# A nanobody against the B3-like domain of an NgoFVII-type endonuclease

The target was a *Vagococcus acidifermentans* protein containing the C-terminal B3-like DNA-binding domain of the type II restriction endonuclease NgoFVII family. The site spanned helices, strands and loops, with hydrophobic side chains lying among polar and charged ones.

Target sequence: MCSFGVDIVNNPFDLLKKVNLEKGHGFKIQDADSYEHVVLPLYSSRTKKVEIRSGLNQWNASGRSRNMDEVYIPIPSWIHQKFKGFFKYSLLEEKSAKNSPPFEVELPNKNLMTCKVAQDNGKGLMSNPNKELGKWILRDVLNLKSGTIVTKDLLDEIGIDSVILTKINNDKYKLDFAKSGTYEKFYKDYR

Starting nanobody sequence: QVQLQESGGGLVQPGGSLRLSCAASGSITSDDLVGWYRQAPGKQREPVAISLRGGYIWYAEPVKGRFTISRDNAQNKVYLQMNSLKPEDTAVYYCWLFRPDSQRASWGQGTQVTVSS

Predicted complex (target, then binder):
């Protein structure tokens, strides 16, 4: 399967053609037509800002020594509550302080990254190792110098403030960038 | 401050093509992000295509497969090839340049694209 968006946009009905042969046996349209997805903000959904010591600026958090590329993408708690089973993570499990099992994420350039749900109460999408997500977003994609504070204004200048995470199966997801305002619309539509 | 000037807009029939060009008054390097935005009447300006670093290109969903961004850093130019144009593509199109070091965007003045019978 090629990169997200190109193959799906160019040939959106190939999945329907394959499933049409199986629909005579009771397959549901939901299984044929779409993959489940969530939209995650690249900023704090509570404050509407990129916090200077968390999220994309996690490398700047106080306490322990941190790699300058350590980040996480925030996962608002309502997503865990509304979309149960989207991640292998539950706030109600006896070991809720543990990270999720790792899963693969296909990036927009088709490269794979190992990620997990982590941080207190599963509030973050992080890579394994913790530095790989920030190296990709901050250095490879945005070319920001080490030590640069990311702000909401910077995201808005670029016009991209969210990501779409699409679940392919329990062990694999796809991630794509989303324009400013996409998370807020998702929140309003599904909250 | 880099000055950006768009050209190539105009009136075109549905299904037609246009190629927008953007000339920059200063150097465009591989470190810079470049893109195209558009603003339709009564709507907010929105990104259409962004050439991110490392070969990453983002397209807005309505234009995927129809529009192609490219750049020529040696000539300080950015392009948007627009194919299979639809009436909903009617907008003013703006060239955009972002310099990561200064975290500042530069904008062109815009070029009108009108898709109508």
């Amino acid at each position: 399967m090629c990169s997200f968006g190109v193959d799906i946009v160019n040939n959106p009905f190939d999945l329907l053609k394959k499933v049409n042969l199986e629909k005579g046996h009771g397959f549901k349209i939901q299984d044929a037509d779409s993959y489940e997805h969530v939209v995650l903000p690249l900023y704090s959904s509570r404050t509407k800002k990129v916090e200077i010591r968390s999220g994309l600026n996690q490398w700047n958090a106080s306490g322990r020594s941190r790699n300058m590329d350590e980040v996480y993408i925030p996962i608002p708690s309502w997503i865990h509550q509304k979309f149960k089973g989207f991640f292998k993570y539950s706030l109600l499990e006896e070991k809720s302080a543990k990270n999720s099992p790792p899963f693969e994420v296909e990036l927009p350039n088709k490269n794979l990254m190992t990620c997990k749900v982590a941080q207190d109460n599963g509030k973050g999408l992080m890579s394994n190792p913790n530095k790989e997500l920030g190296k990709w977003i901050l250095r490879d994609v945005l070319n920001l110098k080490s030590g640069t504070i990311v702000t909401k204004d910077l995201l808005d200048e670029i016009g991209i403030d969210s990501v779409i995470l699409t679940k392919i199966n329990n062990d694999k997801y796809k991630l794509d960038f989303a324009k400013s305002g996409t998370y807020e619309k998702f929140y309003k539509d599904y909250r | 401050q880099v000055q950006l000037q768009e050209s190539g807009g105009g009136l075109v029939q549905p299904g037609g093509s246009l190629r927008l060009s953007c000339a920059a008054s200063g150097s465009i390097t591989s470190d810079d992000l470049v893109g195209w935005y558009r603003q339709a009447p009564g709507k907010q300006r929105e990104p259409v295509a962004i050439s991110l670093r490392g070969g990453y290109i983002w397209y807005a969903e309505p234009v995927k497969g129809r529009f192609t961004i490219s750049r020529d850093n040696a000539q300080n130019k950015v392009y948007l090839q627009m194919n299979s144009l639809k009436p909903e593509d009617t907008a003013v199109y703006y060239c955009w340049l972002f310099r990561p070091d200064s975290q500042r965007a530069s904008w062109g003045q815009g070029t009108q694209v009108t898709v109508s019978s």

Every structure and binding effect described here was computed, not measured. Residues are numbered sequentially along each chain, without an antibody numbering scheme.

In the starting model, the nanobody's CDR2 lay across target Pro108, Val141, Ile160 and Phe177, while CDR3 covered target Leu154, Glu157 and Ile158. All three CDRs reached target Asn143. The framework also took part, including a salt bridge from its Glu46 to target Lys179. In each round, replacements were made in the best nanobody so far, called the parent sequence.

## Round 1: Asp31Ile

Asp31Ile was predicted to weaken binding severely. In CDR1, Asp31 had formed a hydrogen bond with target Asn143, and with isoleucine no reliable binding arrangement emerged. A branched hydrocarbon was probably a poor neighbour for that polar amide. The parent sequence was kept.

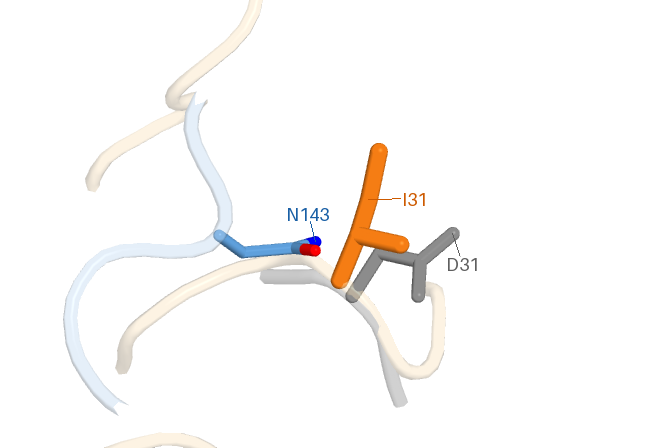
Asp31Ile beside target Asn143, with the old side chain in gray, the new one in orange and the target in blue. Dashes in these pictures mark polar contacts in a single prediction; the text counts only contacts that most of the models share.

## Round 2: Tyr56His + Ala105Leu

The Tyr56His + Ala105Leu variant was expected to bind much less tightly than the parent sequence and was dropped. Tyr56 in CDR2 had rested against target Pro108, Asn109 and Val141, while Ala105 in CDR3 only grazed target Glu157. The variant could not be placed with confidence. Histidine may have covered the hydrophobic surface poorly, or leucine may have crowded the glutamate, but the two effects could not be separated.

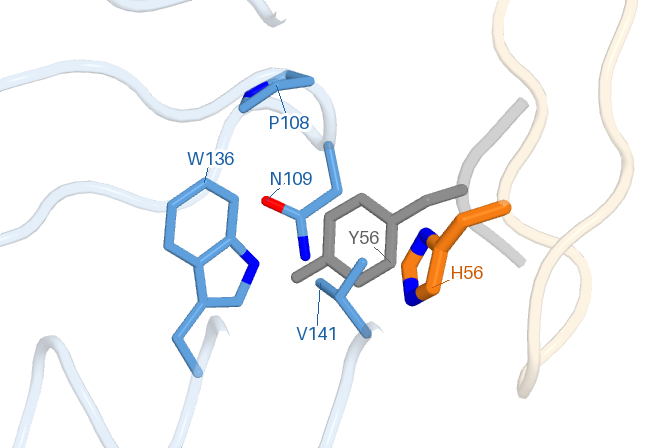
Tyr56His overlaid on the parent's pose, with target Pro108, Asn109, Trp136 and Val141.

## Round 3: Tyr56Leu + Phe98Trp

Relative to the parent sequence, Tyr56Leu + Phe98Trp was computed to bind far worse. It removed the CDR2 ring lying on target Pro108 and enlarged the CDR3 ring lying on target Leu154, Glu157 and Ile158. No convincing complex resulted. Both positions remained hydrophobic, which suggested that shape mattered at one or both. Neither replacement was retained.

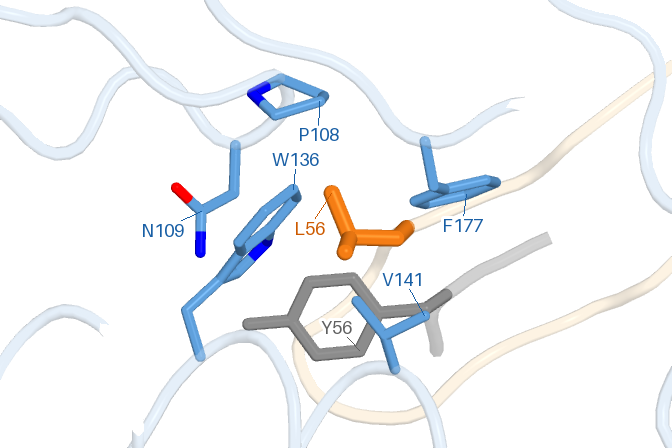
Tyr56Leu among target Pro108, Asn109, Trp136, Val141 and Phe177.

## Round 4: Arg53Gly

Arg53Gly left the nanobody's predicted hold much looser and was discarded. Arg53 in CDR2 had hydrogen-bonded to the backbone of target Arg139, leaned on target Val141 and Asn143, and shared a main-chain hydrogen bond with that valine. Glycine could in principle keep the main-chain bond, yet the variant had no dependable pose. Lost side-chain packing and a more flexible loop were both plausible causes.

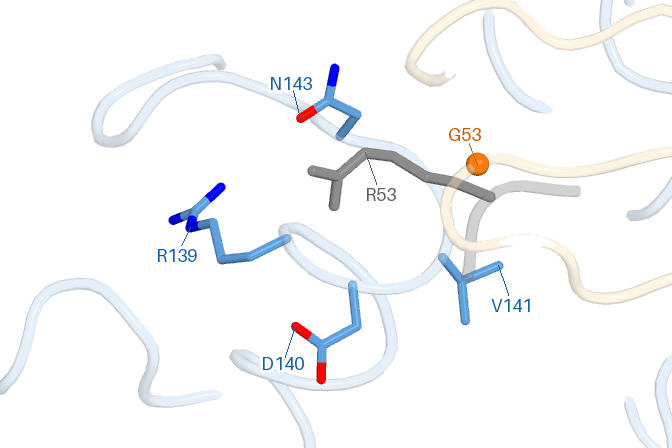
Arg53Gly overlaid on the parent's pose, with target Arg139, Asp140, Val141 and Asn143.

## Round 5: Gly54Lys + Pro100Phe

In the model, Gly54Lys + Pro100Phe greatly weakened the interface. Gly54 in CDR2 had brushed target Asp140, and Pro100 in CDR3 had sat against target Asn143. Although lysine might seem a natural partner for the aspartate, the variant's placement was uncertain. Glycine and proline both have unusual backbone preferences, so either replacement could have distorted its loop. The parent sequence stood.

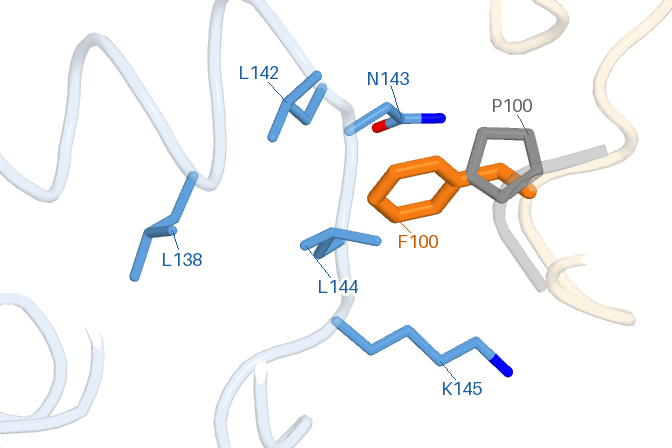
Pro100Phe overlaid on the parent's pose, with target Leu142, Asn143, Leu144 and Lys145.

## Round 6: Leu33Met

Leu33Met was predicted to weaken binding sharply and was not kept. Leu33 in CDR1 had touched target Ile158. Methionine is similarly hydrophobic but unbranched and more flexible, so it may have fitted less snugly. Without a trustworthy pose, however, the contacts did not explain so large a loss.

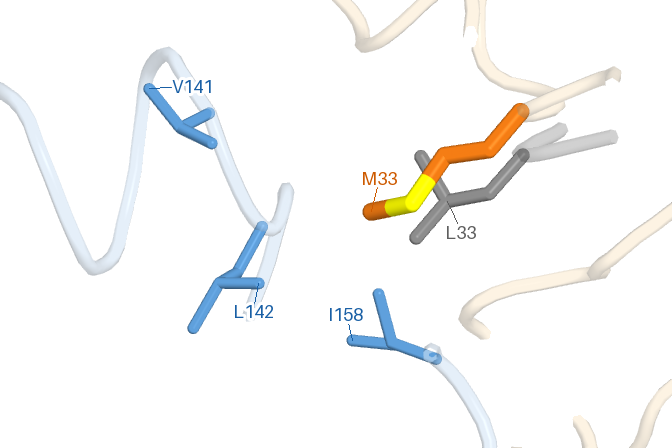
Leu33Met near target Val141, Leu142 and Ile158.

## Round 7: Leu52Ile

The Leu52Ile variant was expected to bind far less tightly than the parent sequence, which stayed in place. Leu52 in CDR2 had packed against target Val141, whereas its isomer gave no well-defined complex. Moving the branch next to the backbone may have strained the loop or drawn bulk away from the target.

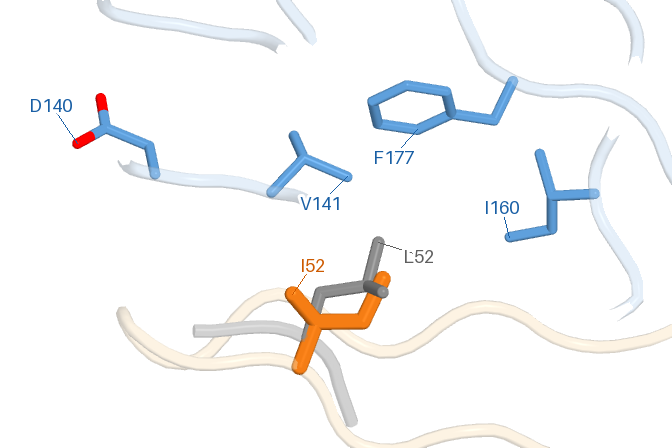
Leu52Ile with target Asp140, Val141, Ile160 and Phe177.

## Round 8: Leu52Phe

Relative to the parent sequence, Leu52Phe was computed to bind far better. Where leucine had met only target Val141, the ring also reached target Leu142 and Ile158. The pose shifted, and nanobody Leu33 lost its contact with target Ile158. The longer, flat side chain probably succeeded by bridging hydrophobic residues from two helical segments of the target. This variant became the parent sequence.

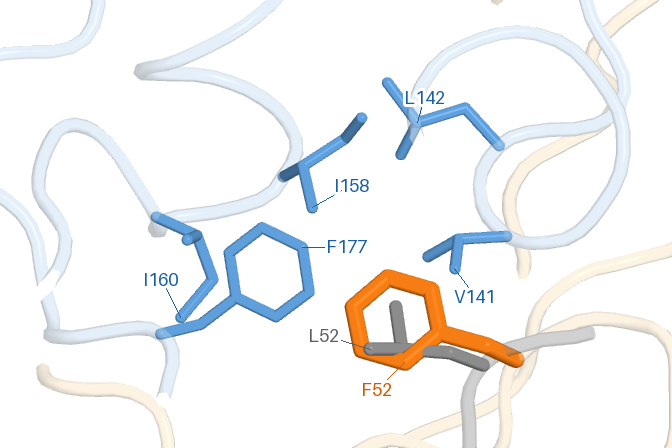
Leu52Phe among target Val141, Leu142, Ile158, Ile160 and Phe177.

## Round 9: Ser102Thr + Ala105Ser

Ser102Thr + Ala105Ser, both in CDR3, left the predicted hold tighter. Position 102 made no persistent target contact before or after. Ala105 by now rested on target Glu157, and serine kept that contact while adding a hydrogen bond. A small hydroxyl suits a carboxylate, making this the likelier explanation, but the pose also moved and an indirect contribution from threonine could not be excluded. Both replacements were carried forward.

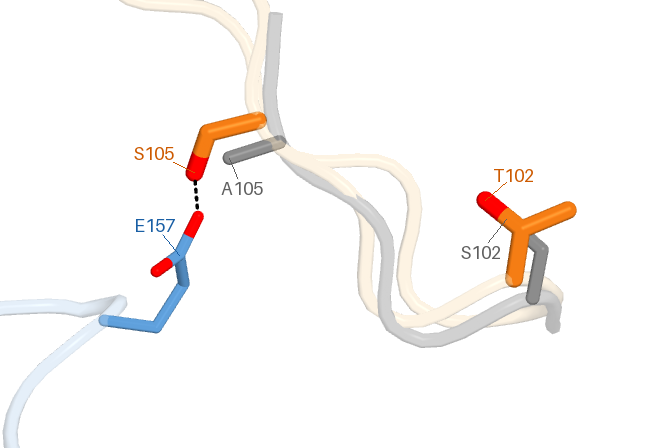
Ser102Thr + Ala105Ser, shown with target Glu157.

## Round 10: Ile50Tyr

In the model, Ile50Tyr weakened the interface drastically. Ile50 in CDR2 had made an aliphatic contact with target Ile160, and the tyrosine variant found no credible position on the target. There was probably too little room for a long ring with a polar tip. Isoleucine was retained.

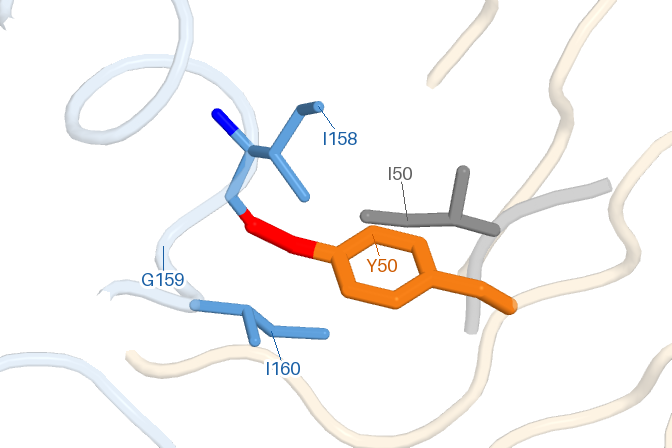
Ile50Tyr beside target Ile158, Gly159 and Ile160.

## Round 11: Phe98Pro

Phe98Pro was predicted to weaken binding greatly and was rejected. The CDR3 ring had covered target Leu154, Glu157 and Ile158, whereas proline scarcely reached the last of these. Nanobody Trp96 moved from target Ile158 to Glu157, and nanobody Pro100 picked up target Leu154, apparently without compensating. In CDR2, Phe52 lost target Leu142 and Arg53 lost its main-chain bond to target Val141. The ring thus seemed to help seat both loops, although proline's backbone restraint may have added to the damage.

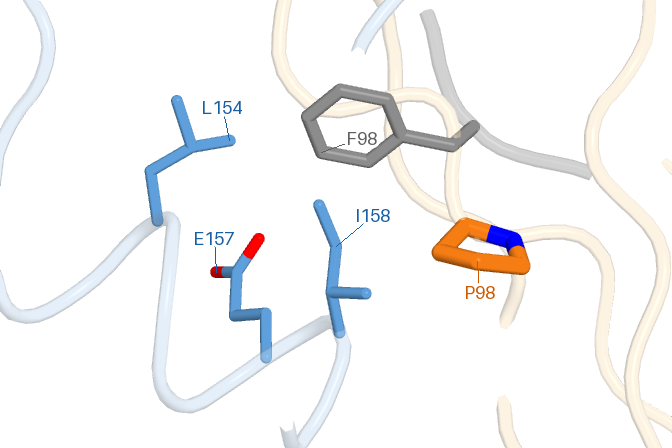
Phe98Pro with target Leu154, Glu157 and Ile158.

## Round 12: Asp31Glu

The Asp31Glu variant was expected to bind about as well as the parent sequence. At this stage nanobody Asp31 bonded to target Asn143 through its backbone. Glutamate preserved that bond and added one from its side chain, but the cost of ordering and desolvating a longer side chain may have cancelled the gain. Aspartate stayed.

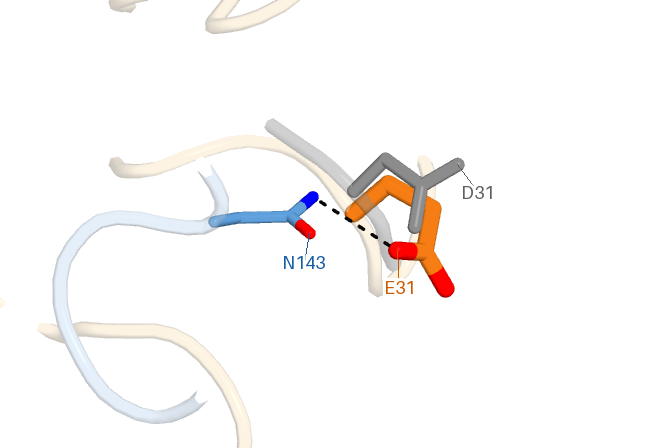
Asp31Glu next to target Asn143.

## Round 13: Leu33Val

Relative to the parent sequence, Leu33Val was computed to bind worse. In the current parent, nanobody Leu33 lay against target Leu142 and Ile158. Valine made no lasting target contact, and the backbone bond from nearby Asp31 in CDR1 to target Asn143 also disappeared. One carbon smaller, valine seemed too short to reach the hydrophobic patch, and leucine was kept.

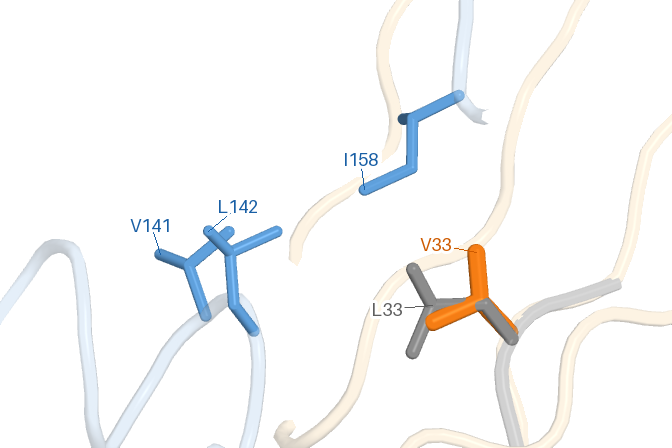
Leu33Val with target Val141, Leu142 and Ile158.

## Round 14: Trp58Tyr + Phe98Glu

Trp58Tyr + Phe98Glu left the modelled hold far looser and was set aside. In CDR2, tyrosine preserved tryptophan's packing with target Ile160 and Phe177, but lost both the contact with target Lys179 and the hydrogen bond to the Phe177 backbone. In CDR3, glutamate abandoned target Leu154, Glu157 and Ile158 and bonded to target Asn143.

As the pose shifted, nanobody Leu33 and Arg99 gained contacts with target Asn143, and nanobody Arg53 with target Asp140. Meanwhile nanobody Asp31, Ile50 and Phe52 lost their respective links to target Asn143, Ile160 and Leu142. A carboxylate was probably ill suited to a hydrophobic patch bordered by another acid, but neither replacement could be blamed alone.

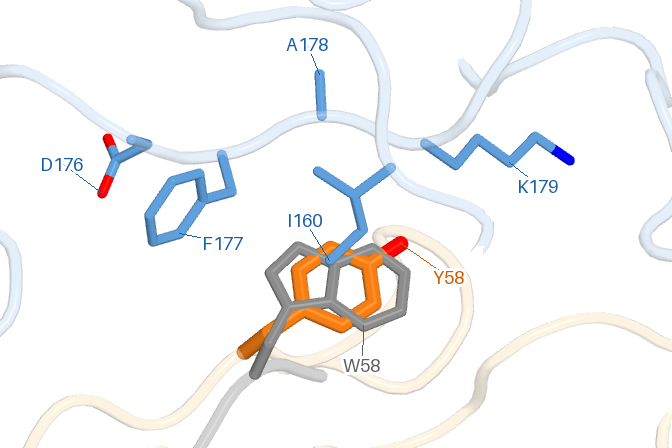
Trp58Tyr with target Ile160, Asp176, Phe177, Ala178 and Lys179.

## Round 15: Phe52His + Tyr56Gly

In the model, Phe52His + Tyr56Gly severely weakened the interface. Nanobody Phe52 had bridged target Val141, Leu142 and Ile158, while its CDR2 neighbour Tyr56 now covered target Pro108, Val141 and Phe177 and hydrogen-bonded to target Asp176. With one ring made smaller and more polar and the other removed, no reliable complex remained. Either change might have been enough, and neither was kept.

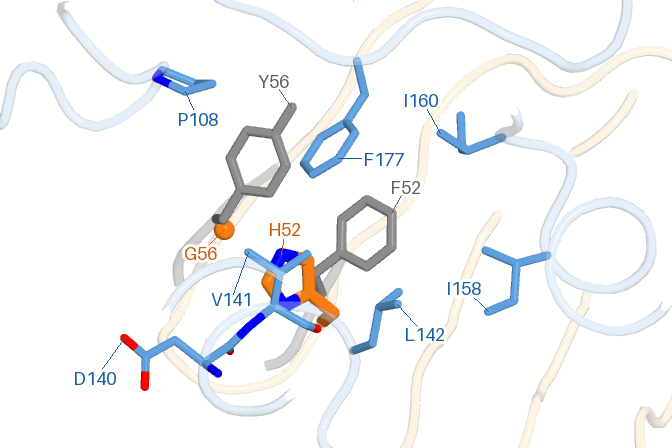
Phe52His + Tyr56Gly overlaid on the parent's pose, with target Pro108, Val141, Leu142, Ile158 and Phe177.

## Round 16: Pro100Gln

Pro100Gln was predicted to weaken binding. Glutamine maintained the CDR3 contact with target Asn143 and even added a hydrogen bond to its backbone. However, nanobody Phe52 and Gln103 came away from target Leu142 and Leu154, respectively, and nanobody Arg53 lost its main-chain bond to target Val141. Proline's rigidity was probably worth more than the new bond, and the parent sequence was unchanged.

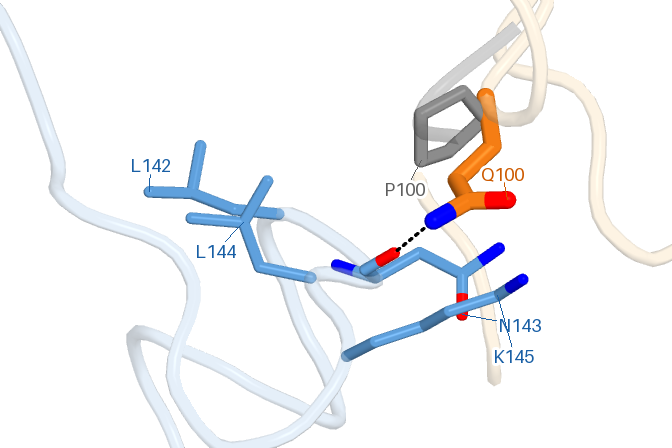
Pro100Gln beside target Leu142, Asn143, Leu144 and Lys145.

## Round 17: Arg53Tyr

The Arg53Tyr variant was expected to bind more tightly than the parent sequence and took its place. Tyrosine gave up arginine's hydrogen bonds to target Asn143 and the backbone of target Arg139. It kept the main-chain bond to target Val141 and the packing against Asn143, and it also lay on target Asp140. Taken with the glycine result, this suggested that surface coverage mattered more at this CDR2 position than positive charge, and that a stiff ring supplied it with less loss of freedom.

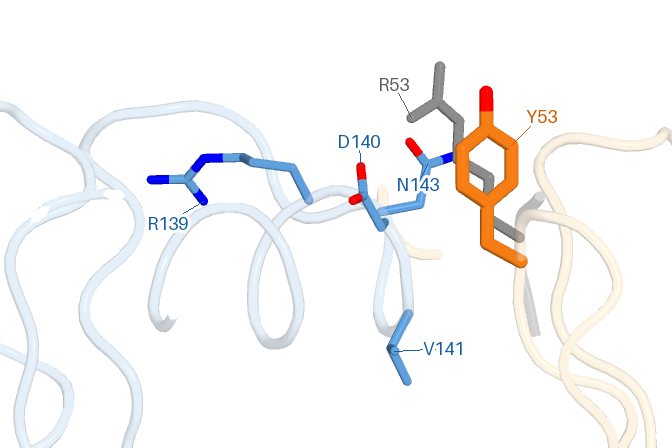
Arg53Tyr with target Arg139, Asp140, Val141 and Asn143.

## Round 18: Phe52Pro

Relative to the parent sequence, Phe52Pro was computed to bind far worse. It removed the ring spanning target Val141, Leu142 and Ile158, and the nanobody could no longer be positioned with any certainty. Proline probably lacked the reach, and it may also have bent CDR2 right beside the main-chain bond made by Tyr53. Phenylalanine was retained.

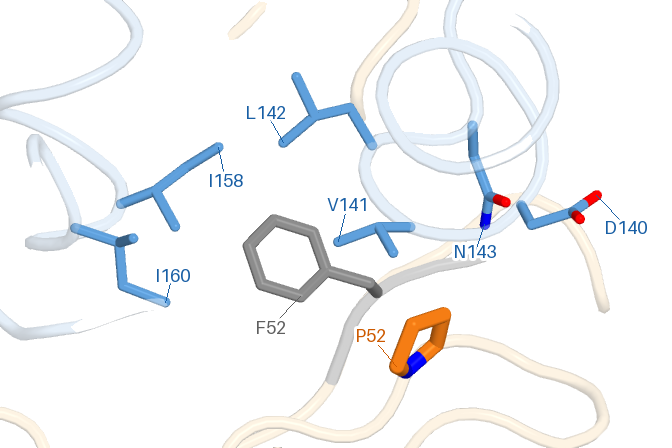
Phe52Pro among target Val141, Leu142, Asn143, Ile158 and Ile160.

## The resulting design

The best design carried Leu52Phe + Arg53Tyr + Ser102Thr + Ala105Ser. It was predicted to bind far better than the starting nanobody, and its interface was modelled with confidence.

Final sequence: QVQLQESGGGLVQPGGSLRLSCAASGSITSDDLVGWYRQAPGKQREPVAISFYGGYIWYAEPVKGRFTISRDNAQNKVYLQMNSLKPEDTAVYYCWLFRPDTQRSSWGQGTQVTVSS

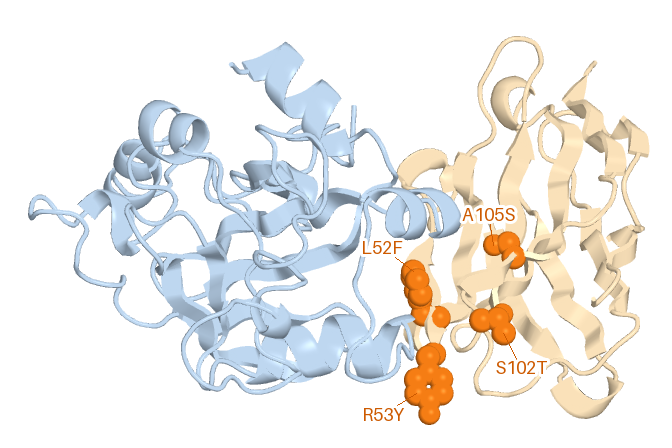
The whole final complex, with the target in pale blue, the nanobody in pale orange and the side chains that differ from the start as orange spheres.

## What this target wants from a binder

The predictions favored well-fitted hydrophobic coverage of target Val141, Leu142, Leu154, Ile158 and Ile160. On the nanobody, that meant phenylalanines at 52 and 98, supported by leucine at 33 and isoleucine at 50. Nanobody Tyr56 and Trp58 extended the coverage to target Pro108 and Phe177 while making hydrogen bonds, although both were only ever replaced alongside another residue.

At the polar margins, the models preferred nanobody Tyr53 over target Asp140 and Asn143, with its backbone bonded to target Val141. They also favored proline at nanobody position 100 and accepted either acidic residue at 31. A small hydrogen-bond donor at 105 appeared to suit target Glu157, though it was never separated from Ser102Thr. Framework Glu46 and Lys64 formed salt bridges with target Lys179 and Asp176, respectively, but their importance went untested.

The predictions argued against shortening nanobody positions 33 or 53, putting a bulky ring at 50, branching next to the backbone at 52, or introducing proline at 52 or 98. An extra hydrogen bond was no guarantee of improvement, and the favored designs kept CDR2 and CDR3 seated together on the target's hydrophobic patch.